# Fitting a helical minibinder to a forkhead-associated protein

A binder at this site faces a mixed chemical problem: it has to cover aromatic and aliphatic side chains on the target's β-strands while accommodating the backbone groups and charged residues around them. The target was a forkhead-associated protein from Spirochaetales, and the binder was a 91-residue minibinder. None of the designs was made or tested, so all structures and binding outcomes here are predictions.

Target sequence: MGYKYCSEGHIMDPSWKYCPVCLAPLAGWLLTLDKEGKAHKFYTIHEGKSFLGAGADCELRVLGQGLSRQQAYITIIDGLCNIVDMGNGDCMKVNDVETTRSSLIDGDLIQFGEAVFKIKLL

Starting binder sequence: SLGITRQDFKNMFYPMVEMAKKVGRLNISPEDVALYERRLNKNVDMWEEFVREIDMTEENKRKLKKLAIRITITIVQKLVKYVKEKAAANQ

Modelled complex:
């Protein structure tokens, strides 16, 4: 019988990397910055894939910043963080460089139009 | 100020490590605990800087208190994973 158990003792399919019963581990947080560069709000980021946008289906649901419904997605897999712009709104800039896809490290700045974010990674 | 000190993080961390050792029947060396305490301290520095920079609305205060607990849990989880991976590698 081909089972394995996660670090919390939950049964898993042998092919799974993550336990679906465990909470996705905290991997960092996303800060919204105002025009003066001060942090206003933050949103926790967890391992796996997270959609960023104004839509109700986004794990990183950010309202009032002019984001499209599904603006981008962030993946954090095996300690590697990447962001992919979905092309549904303003162009993405990472550290002031326009791009559709980028790796991210702690402290990186991400911008969509007037919306500025800083990512913090554990 | 949220009233959460660096000592409060340690007061959460050490009992969580002891519980993990007991529940998981893990042999966690003092060296490994010290390694992950240093990682905790680095994250507490980031959290403290963040607390100084963010608007201290009542919502943010509640979220920051929960974040402090979540950070500590995450570091203990990483320590447990590290120890289990070491033990598995010695088979």
């Amino acid at each position: 019988m081909g089972y394995k158990y996660c670090s919390e003792g939950h049964i898993m399919d042998p092919s799974w990397k993550y336990c679906p019963v465990c909470l996705a581990p905290l991997a960092g947080w996303l800060l919204t910055l105002d025009k003066e560069g001060k942090a206003h709000k933050f949103y926790t980021i967890h391992e796996g894939k997270s959609f960023l946008g104004a839509g109700a289906d986004c794990e990183l649901r950010v309202l009032g910043q002019g984001l499209s419904r599904q603006q981008a997605y962030i993946t954090i897999i095996d300690g590697l963080c990447n962001i992919v712009d979905m092309g549904n709104g303003d162009c993405m800039k990472v550290n002031d460089v326009e791009t559709t896809r980028s790796s991210l490290i702690d402290g990186d700045l991400i911008q969509f139009g007037e919306a500025v974010f800083k990512i913090k990674l554990l | 100020s949220l009233g959460i000190t660096r000592q409060d993080f340690k007061n959460m961390f050490y009992p969580m490590v002891e519980m993990a050792k007991k529940v998981g029947r893990l042999n966690i060396s003092p060296e490994d605990v010290a390694l992950y305490e240093r990682r905790l301290n680095k994250n507490v520095d980031m959290w403290e800087e963040f607390v100084r920079e963010i608007d201290m609305t009542e919502e943010n205060k509640r979220k920051l208190k929960k974040l402090a607990i979540r950070i500590t849990i995450t570091i203990v989880q990483k320590l447990v994973k590290y120890v289990k991976e070491k033990a598995a590698a010695n088979q």

In the starting model, the binder's Phe50 on helix 2 lay against target Trp29, Leu31 and Phe42. From helix 3, Leu64 met target Phe42, Ile71 met Trp29, and Leu67 touched both. The binder loop between these helices ran along target residues Ala39 to Phe42. Each trial was built on and compared with the baseline, meaning the best design up to that point.

## Trial 1: E53M and K78R

The predicted outcome of E53M with K78R was a loss of binding. Binder Glu53 on helix 2 had grazed target Lys38 and Ala39, while Lys78 on helix 3 had only just reached target Glu47. The variant could not be placed reliably. Removing a negative charge near a target lysine may have hurt, but the two substitutions were not separated, and neither was kept.

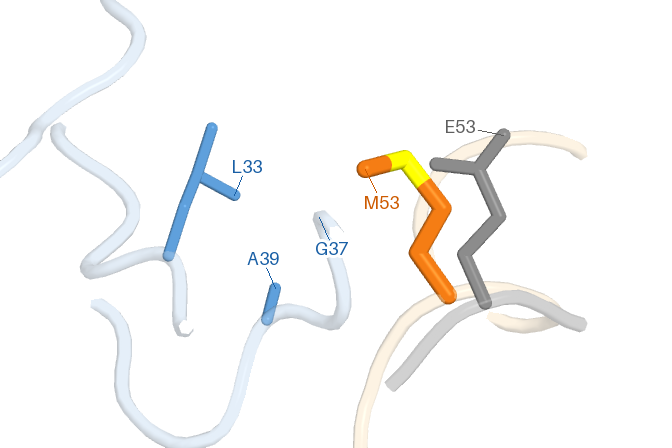
E53M near target Leu33, Gly37 and Ala39, with the old side chain in gray, the new one in orange and target residues in blue. Throughout, dashed lines are the polar contacts of just the one model drawn; the text goes by what most predictions agree on, which may be fewer bonds.

## Trial 2: N60L

The binder carrying N60L was predicted to underperform the baseline. Its Asn60, on helix 3, had formed a hydrogen bond to the backbone of target His40. A leucine side chain cannot make that bond, which may explain why no dependable binding mode emerged. Asn60 stayed.

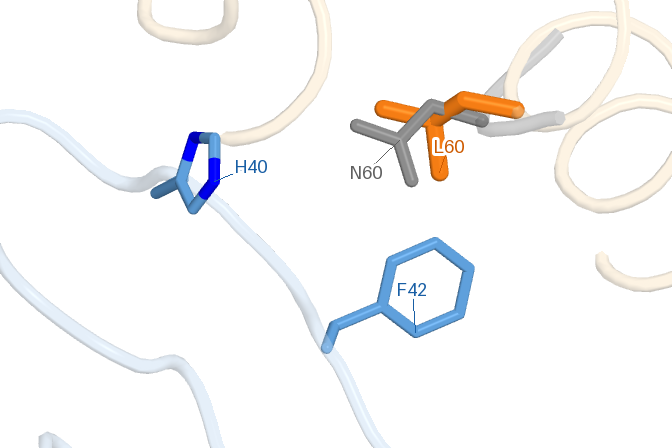
N60L laid onto the earlier design's pose, with target His40 and Phe42.

## Trial 3: E53G

Given E53G, predicted binding dropped. Glycine removed the side chain that had brushed target Lys38 and Ala39, and the binder's placement became uncertain. Losing the charge was one plausible cause, and glycine's tendency to destabilize helices could have added to it. The baseline was unchanged.

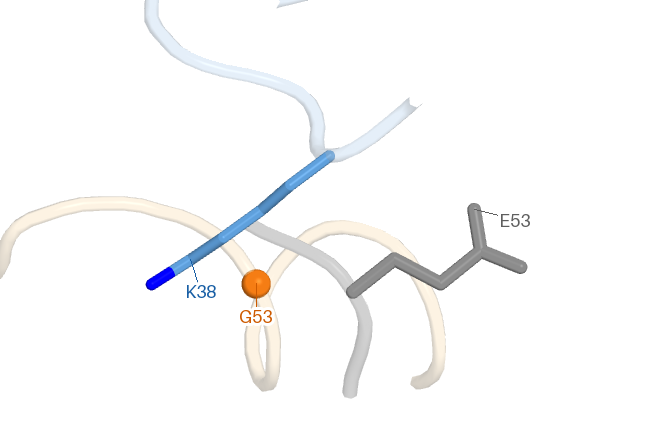
E53G beside target Lys38.

## Trial 4: N60Q

N60Q yielded a binder expected to grip the target less firmly than the baseline. Glutamine retained the amide that binder Asn60 had offered to the target His40 backbone, but carried it one methylene farther out, and the complex was poorly defined. Together with N60L, this suggested that both polarity and reach mattered. The substitution was dropped.

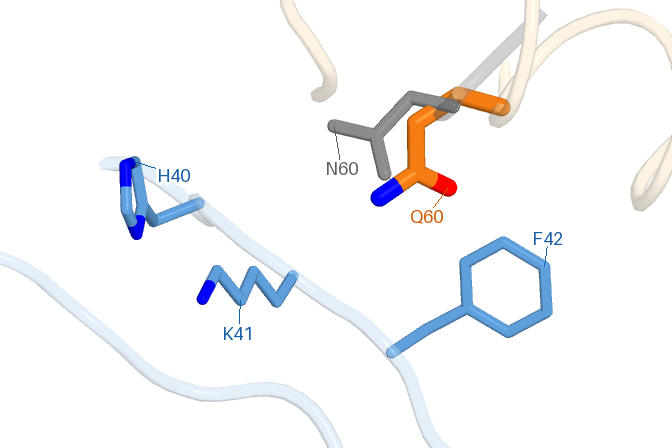
N60Q with target His40, Lys41 and Phe42.

## Trial 5: V44T

With V44T installed, the design was predicted to be an equivalent binder. Neither valine nor the similarly shaped threonine made a lasting contact with the target from this helix 2 position, so the new hydroxyl apparently had little to affect. Val44 was retained.

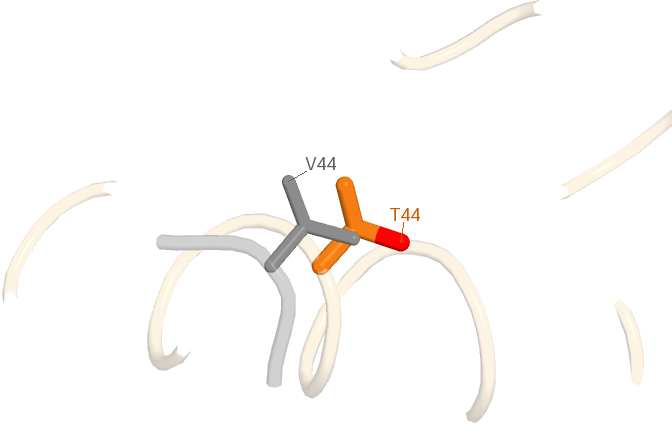
V44T, with no target residue close enough to be drawn.

## Trial 6: I54L and K84Y

The computed outcome of I54L with K84Y was no real change in binding. In the binder loop, Ile54 had rested against target Ala39, His40, Lys41 and Phe42. Leucine, equally large and hydrophobic but branched differently, preserved all of this except the His40 contact. Binder position 84 on helix 3 did not engage the target before or after. Neither substitution was carried forward.

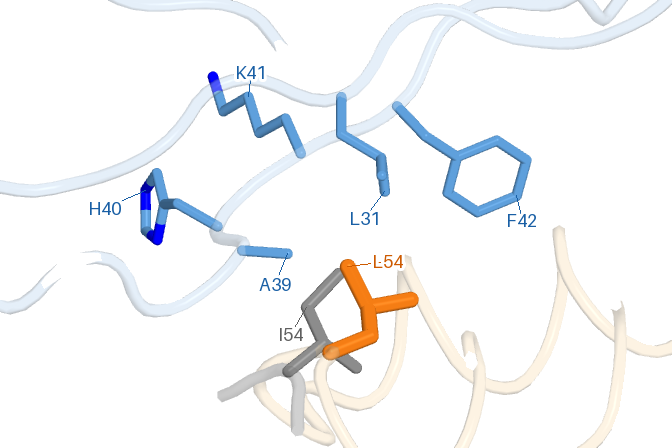
I54L among target Leu31, Ala39, His40, Lys41 and Phe42.

## Trial 7: M46W and F50V

Carrying M46W and F50V, the binder fell short of the baseline in predicted binding. On its helix 2, Met46 had leaned on target Lys120, and Phe50 had covered target Trp29, Leu31 and Phe42. No trustworthy arrangement was found for the variant. A rigid indole may have crowded one spot, or the short valine may have underfilled the other. Both were discarded.

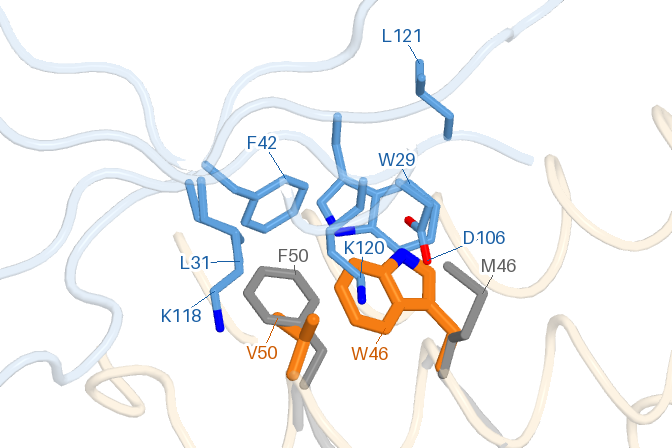
M46W and F50V laid onto the earlier design's pose, with target residues including Trp29, Leu31, Phe42 and Lys120.

## Trial 8: E53R

Modelled binding fell with E53R. The substitution reversed the charge of a binder residue that had lightly touched target Lys38 and Ala39. Repulsion from nearby target lysines was a reasonable inference, although the complex was too uncertain to show it. Glu53 stayed.

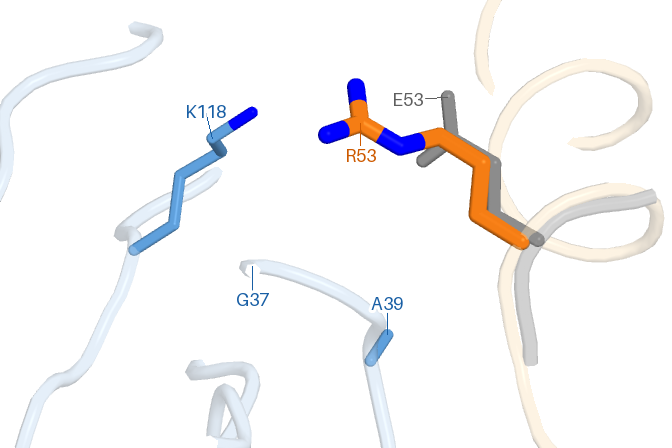
E53R laid onto the earlier design's pose, with target Gly37, Ala39 and Lys118.

## Trial 9: L67F

L67F produced a binder predicted to hold the target far less firmly. Binder Leu67 on helix 3 had fitted against target Trp29 and Phe42, in the middle of the hydrophobic patch, and the variant had no convincing docked position. An aromatic ring can look like a natural partner for other aromatics, but here it probably needed more room than leucine had occupied. The baseline kept Leu67.

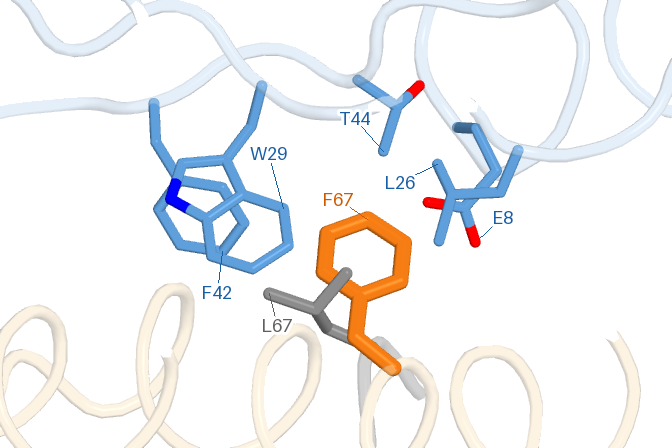
L67F with target Glu8, Leu26, Trp29, Phe42 and Thr44.

## Trial 10: F50W and T74Y

With F50W and T74Y installed, the design was a markedly inferior binder in the prediction. Binder Phe50 had sat on target Trp29, Leu31 and Phe42, and Thr74 on helix 3 had met target Leu122. Both substitutions added bulk where the surfaces already touched, so crowding was plausible at either site. The variant's geometry was unresolved, and it was set aside.

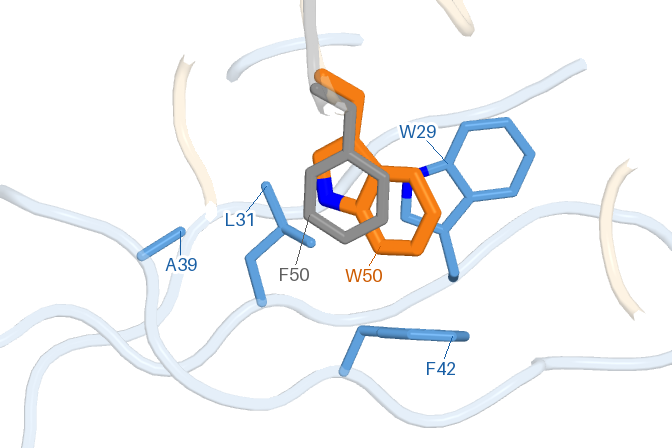
F50W with target Trp29, Leu31, Ala39 and Phe42.

## Trial 11: E53L

The expected result of E53L was weaker binding. The glancing contact with target Lys38 and Ala39 gave way to a complex that could not be modelled with confidence. Leucine suits helices well, so poor helix formation was unlikely to be the common problem at binder position 53. Like methionine, glycine and arginine, however, it lacked a carboxylate. It was not adopted.

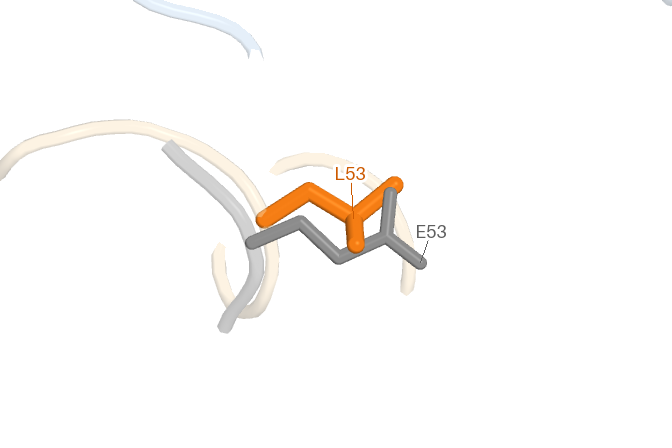
E53L, with no target residue near enough to be drawn.

## Trial 12: E53D

The binder carrying E53D matched the baseline in predicted binding. Aspartate skimmed target Lys38 and Ala39 much as glutamate had. Because the shorter acid was tolerated where neutral and positive residues were not, negative charge appeared to be the useful property, despite the slight contact. With nothing gained, Glu53 remained.

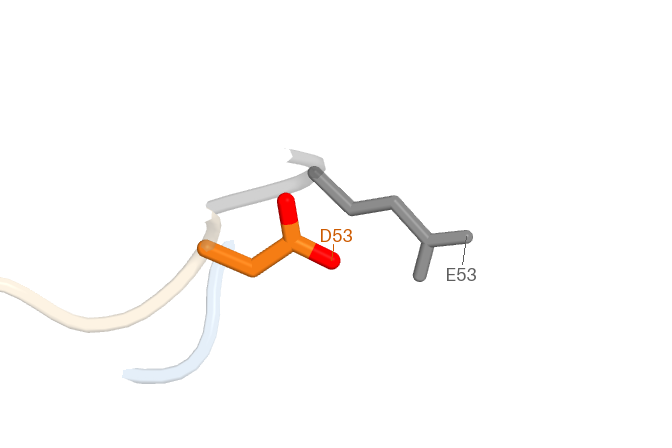
E53D, with no target residue within drawing range.

## Trial 13: E53R and I71Q

Given E53R and I71Q, computed binding dropped sharply. Besides reversing the charge near target Lys38, the pair put a polar amide where binder Ile71, on helix 3, had lain against target Trp29. The variant had no well-defined fit. The loss exceeded that of E53R alone, suggesting an added cost from replacing a hydrophobic partner of the indole. Neither substitution was kept.

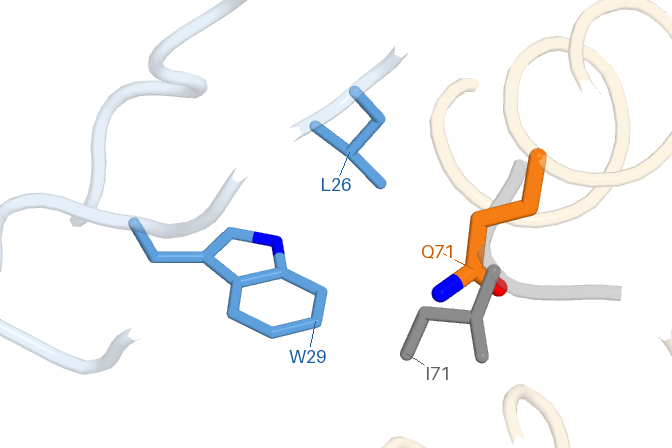
I71Q beside target Leu26 and Trp29.

## Trial 14: R70N and K84L

R70N with K84L yielded a binder predicted to grip just as firmly as the baseline. On its helix 3, arginine and asparagine at position 70 both made only marginal contact with target Leu26, and position 84 still had no regular partner. These two positive charges seemed dispensable in this design, and the baseline stood.

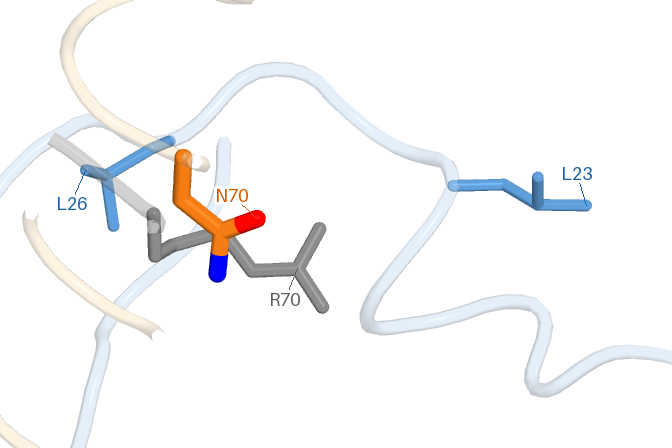
R70N near target Leu23 and Leu26.

## Trial 15: D55E

With D55E installed, the design was predicted to be a superior binder. In the binder loop, Asp55 had made a backbone-to-backbone hydrogen bond with target Ala39 and a hydrogen bond to target His40. Glutamate preserved both and also nestled against His40, presumably helped by its extra methylene.

Contacts appeared elsewhere too. Binder Met46 reached target Leu122, binder Arg70 met target Glu8, and binder Glu53 formed a salt bridge with target Lys118, consistent with the earlier preference for an acid there. The longer side chain may have let the whole binder settle a little differently. D55E became part of the baseline.

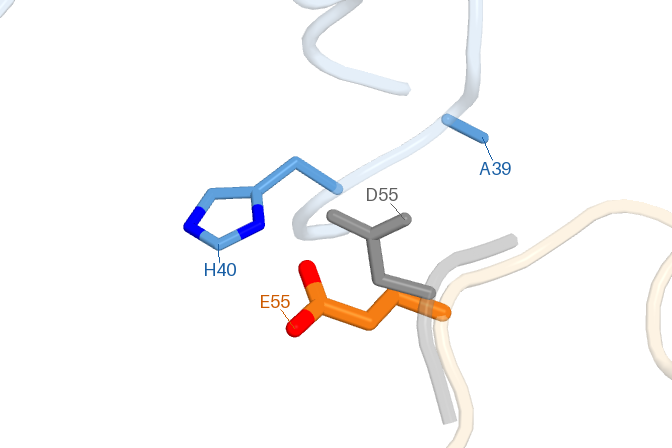
D55E with target Ala39 and His40.

## Trial 16: F50L and R52K

The predicted outcome of adding F50L and R52K was a large gain in binding. On binder helix 2, Leu50 covered target Trp29, Leu31 and Phe42 just as phenylalanine had, while position 52 had no persistent target contact in either form. Nearby, binder Met46 picked up target Trp29 and regained Lys120, and binder Glu49 formed a salt bridge with that lysine.

The smaller leucine may have allowed helix 2 to sit closer while still covering the patch. However, neither substitution was tried alone, so the gain belonged to the pair. Both joined D55E in the baseline.

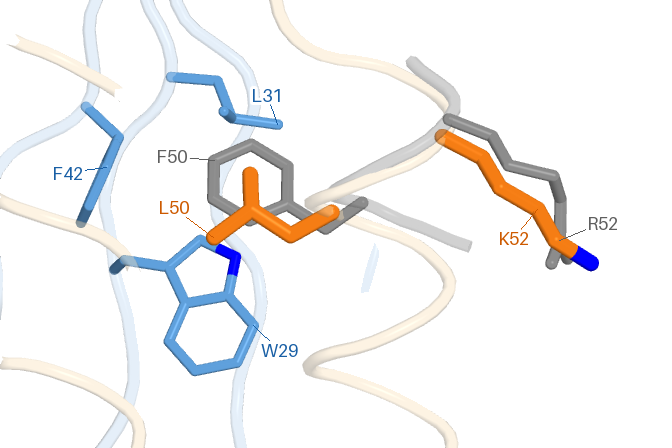
F50L and R52K, with target Trp29, Leu31 and Phe42.

## Trial 17: E49A and I71V

Carrying E49A and I71V, the binder was computed to perform about as well as the new baseline. Its Ala49 lost the salt bridge to target Lys120, and Val71 only brushed target Leu26 and Trp29, where isoleucine had rested against Trp29. The thinner contacts did not explain the level result, although surface salt bridges often contribute little because water competes for both charges. Neither substitution was retained.

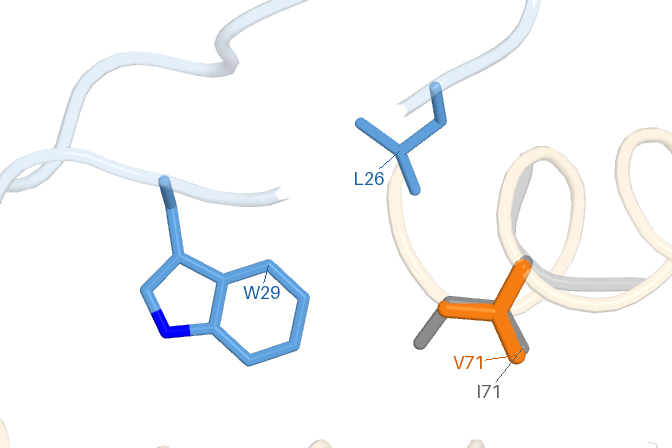
I71V beside target Leu26 and Trp29.

## Trial 18: E55V and K63M

Given E55V and K63M, predicted binding stayed level. Binder Val55 kept the backbone hydrogen bond with target Ala39 and the packing against His40, but lost the hydrogen bond to that histidine. On binder helix 3, Met63 still lay against target Phe42, without the bond Lys63 had made to its backbone. Packing may therefore have mattered more than side-chain hydrogen bonding at these positions. The baseline was left as it was.

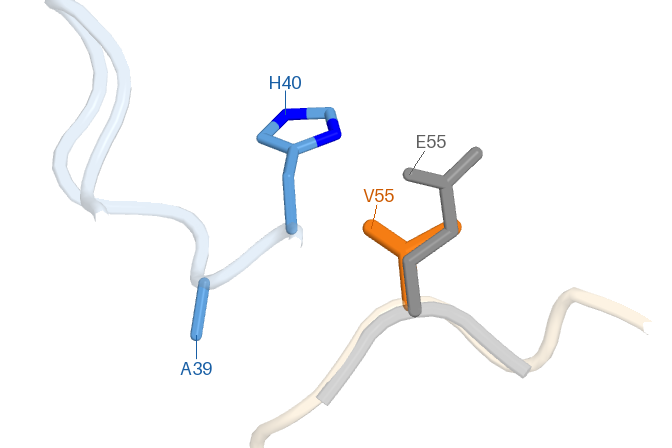
E55V with target Ala39 and His40.

## The resulting design

The design with the best predicted binding carried F50L, R52K and D55E, and it was expected to bind far better than the starting design.

Final binder sequence: SLGITRQDFKNMFYPMVEMAKKVGRLNISPEDVALYERRLNKNVDMWEELVKEIEMTEENKRKLKKLAIRITITIVQKLVKYVKEKAAANQ

Its interface was modelled with confidence. Around the hydrophobic center, binder Lys66 and Arg70 formed salt bridges with target Glu8, and Arg70 also touched target Cys22. Binder Thr74, originally against target Leu122, now lay on Leu26 and hydrogen-bonded to its backbone.

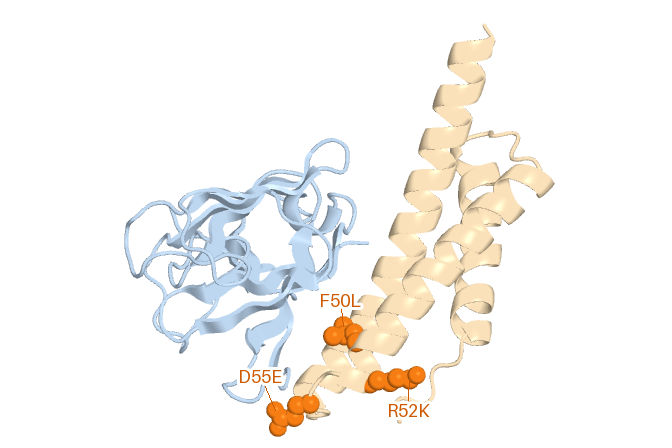
The whole final complex, with the target in pale blue, the binder in pale orange and the side chains changed by F50L, R52K and D55E as orange spheres.

## What this target wants from a binder

The predictions favored moderately sized hydrophobic side chains over target Trp29, Leu31 and Phe42, supplied by binder Met46, Leu50, Ile54, Leu64, Leu67 and Ile71. Leu50 came with the largest gain, alongside Lys52, and leucine at 54 and valine at 71 were tolerated within paired substitutions.

At the rim, they favored asparagine at binder position 60 for the target His40 backbone, and an acid at 53 near target Lys38 and Lys118. Binder position 55 did best with a residue that packed against target His40 while keeping the backbone bond to Ala39. Binder positions 44 and 84 accepted the changes tried, and the polar contacts of Glu49 and Lys63 appeared expendable.

The predictions argued against removing the negative charge at binder position 53, lengthening Asn60 or making it nonpolar, and especially putting phenylalanine at 67. On the less direct evidence of paired substitutions, they also disfavored glutamine at 71, valine at 50, and bulkier aromatics at 46, 50 and 74.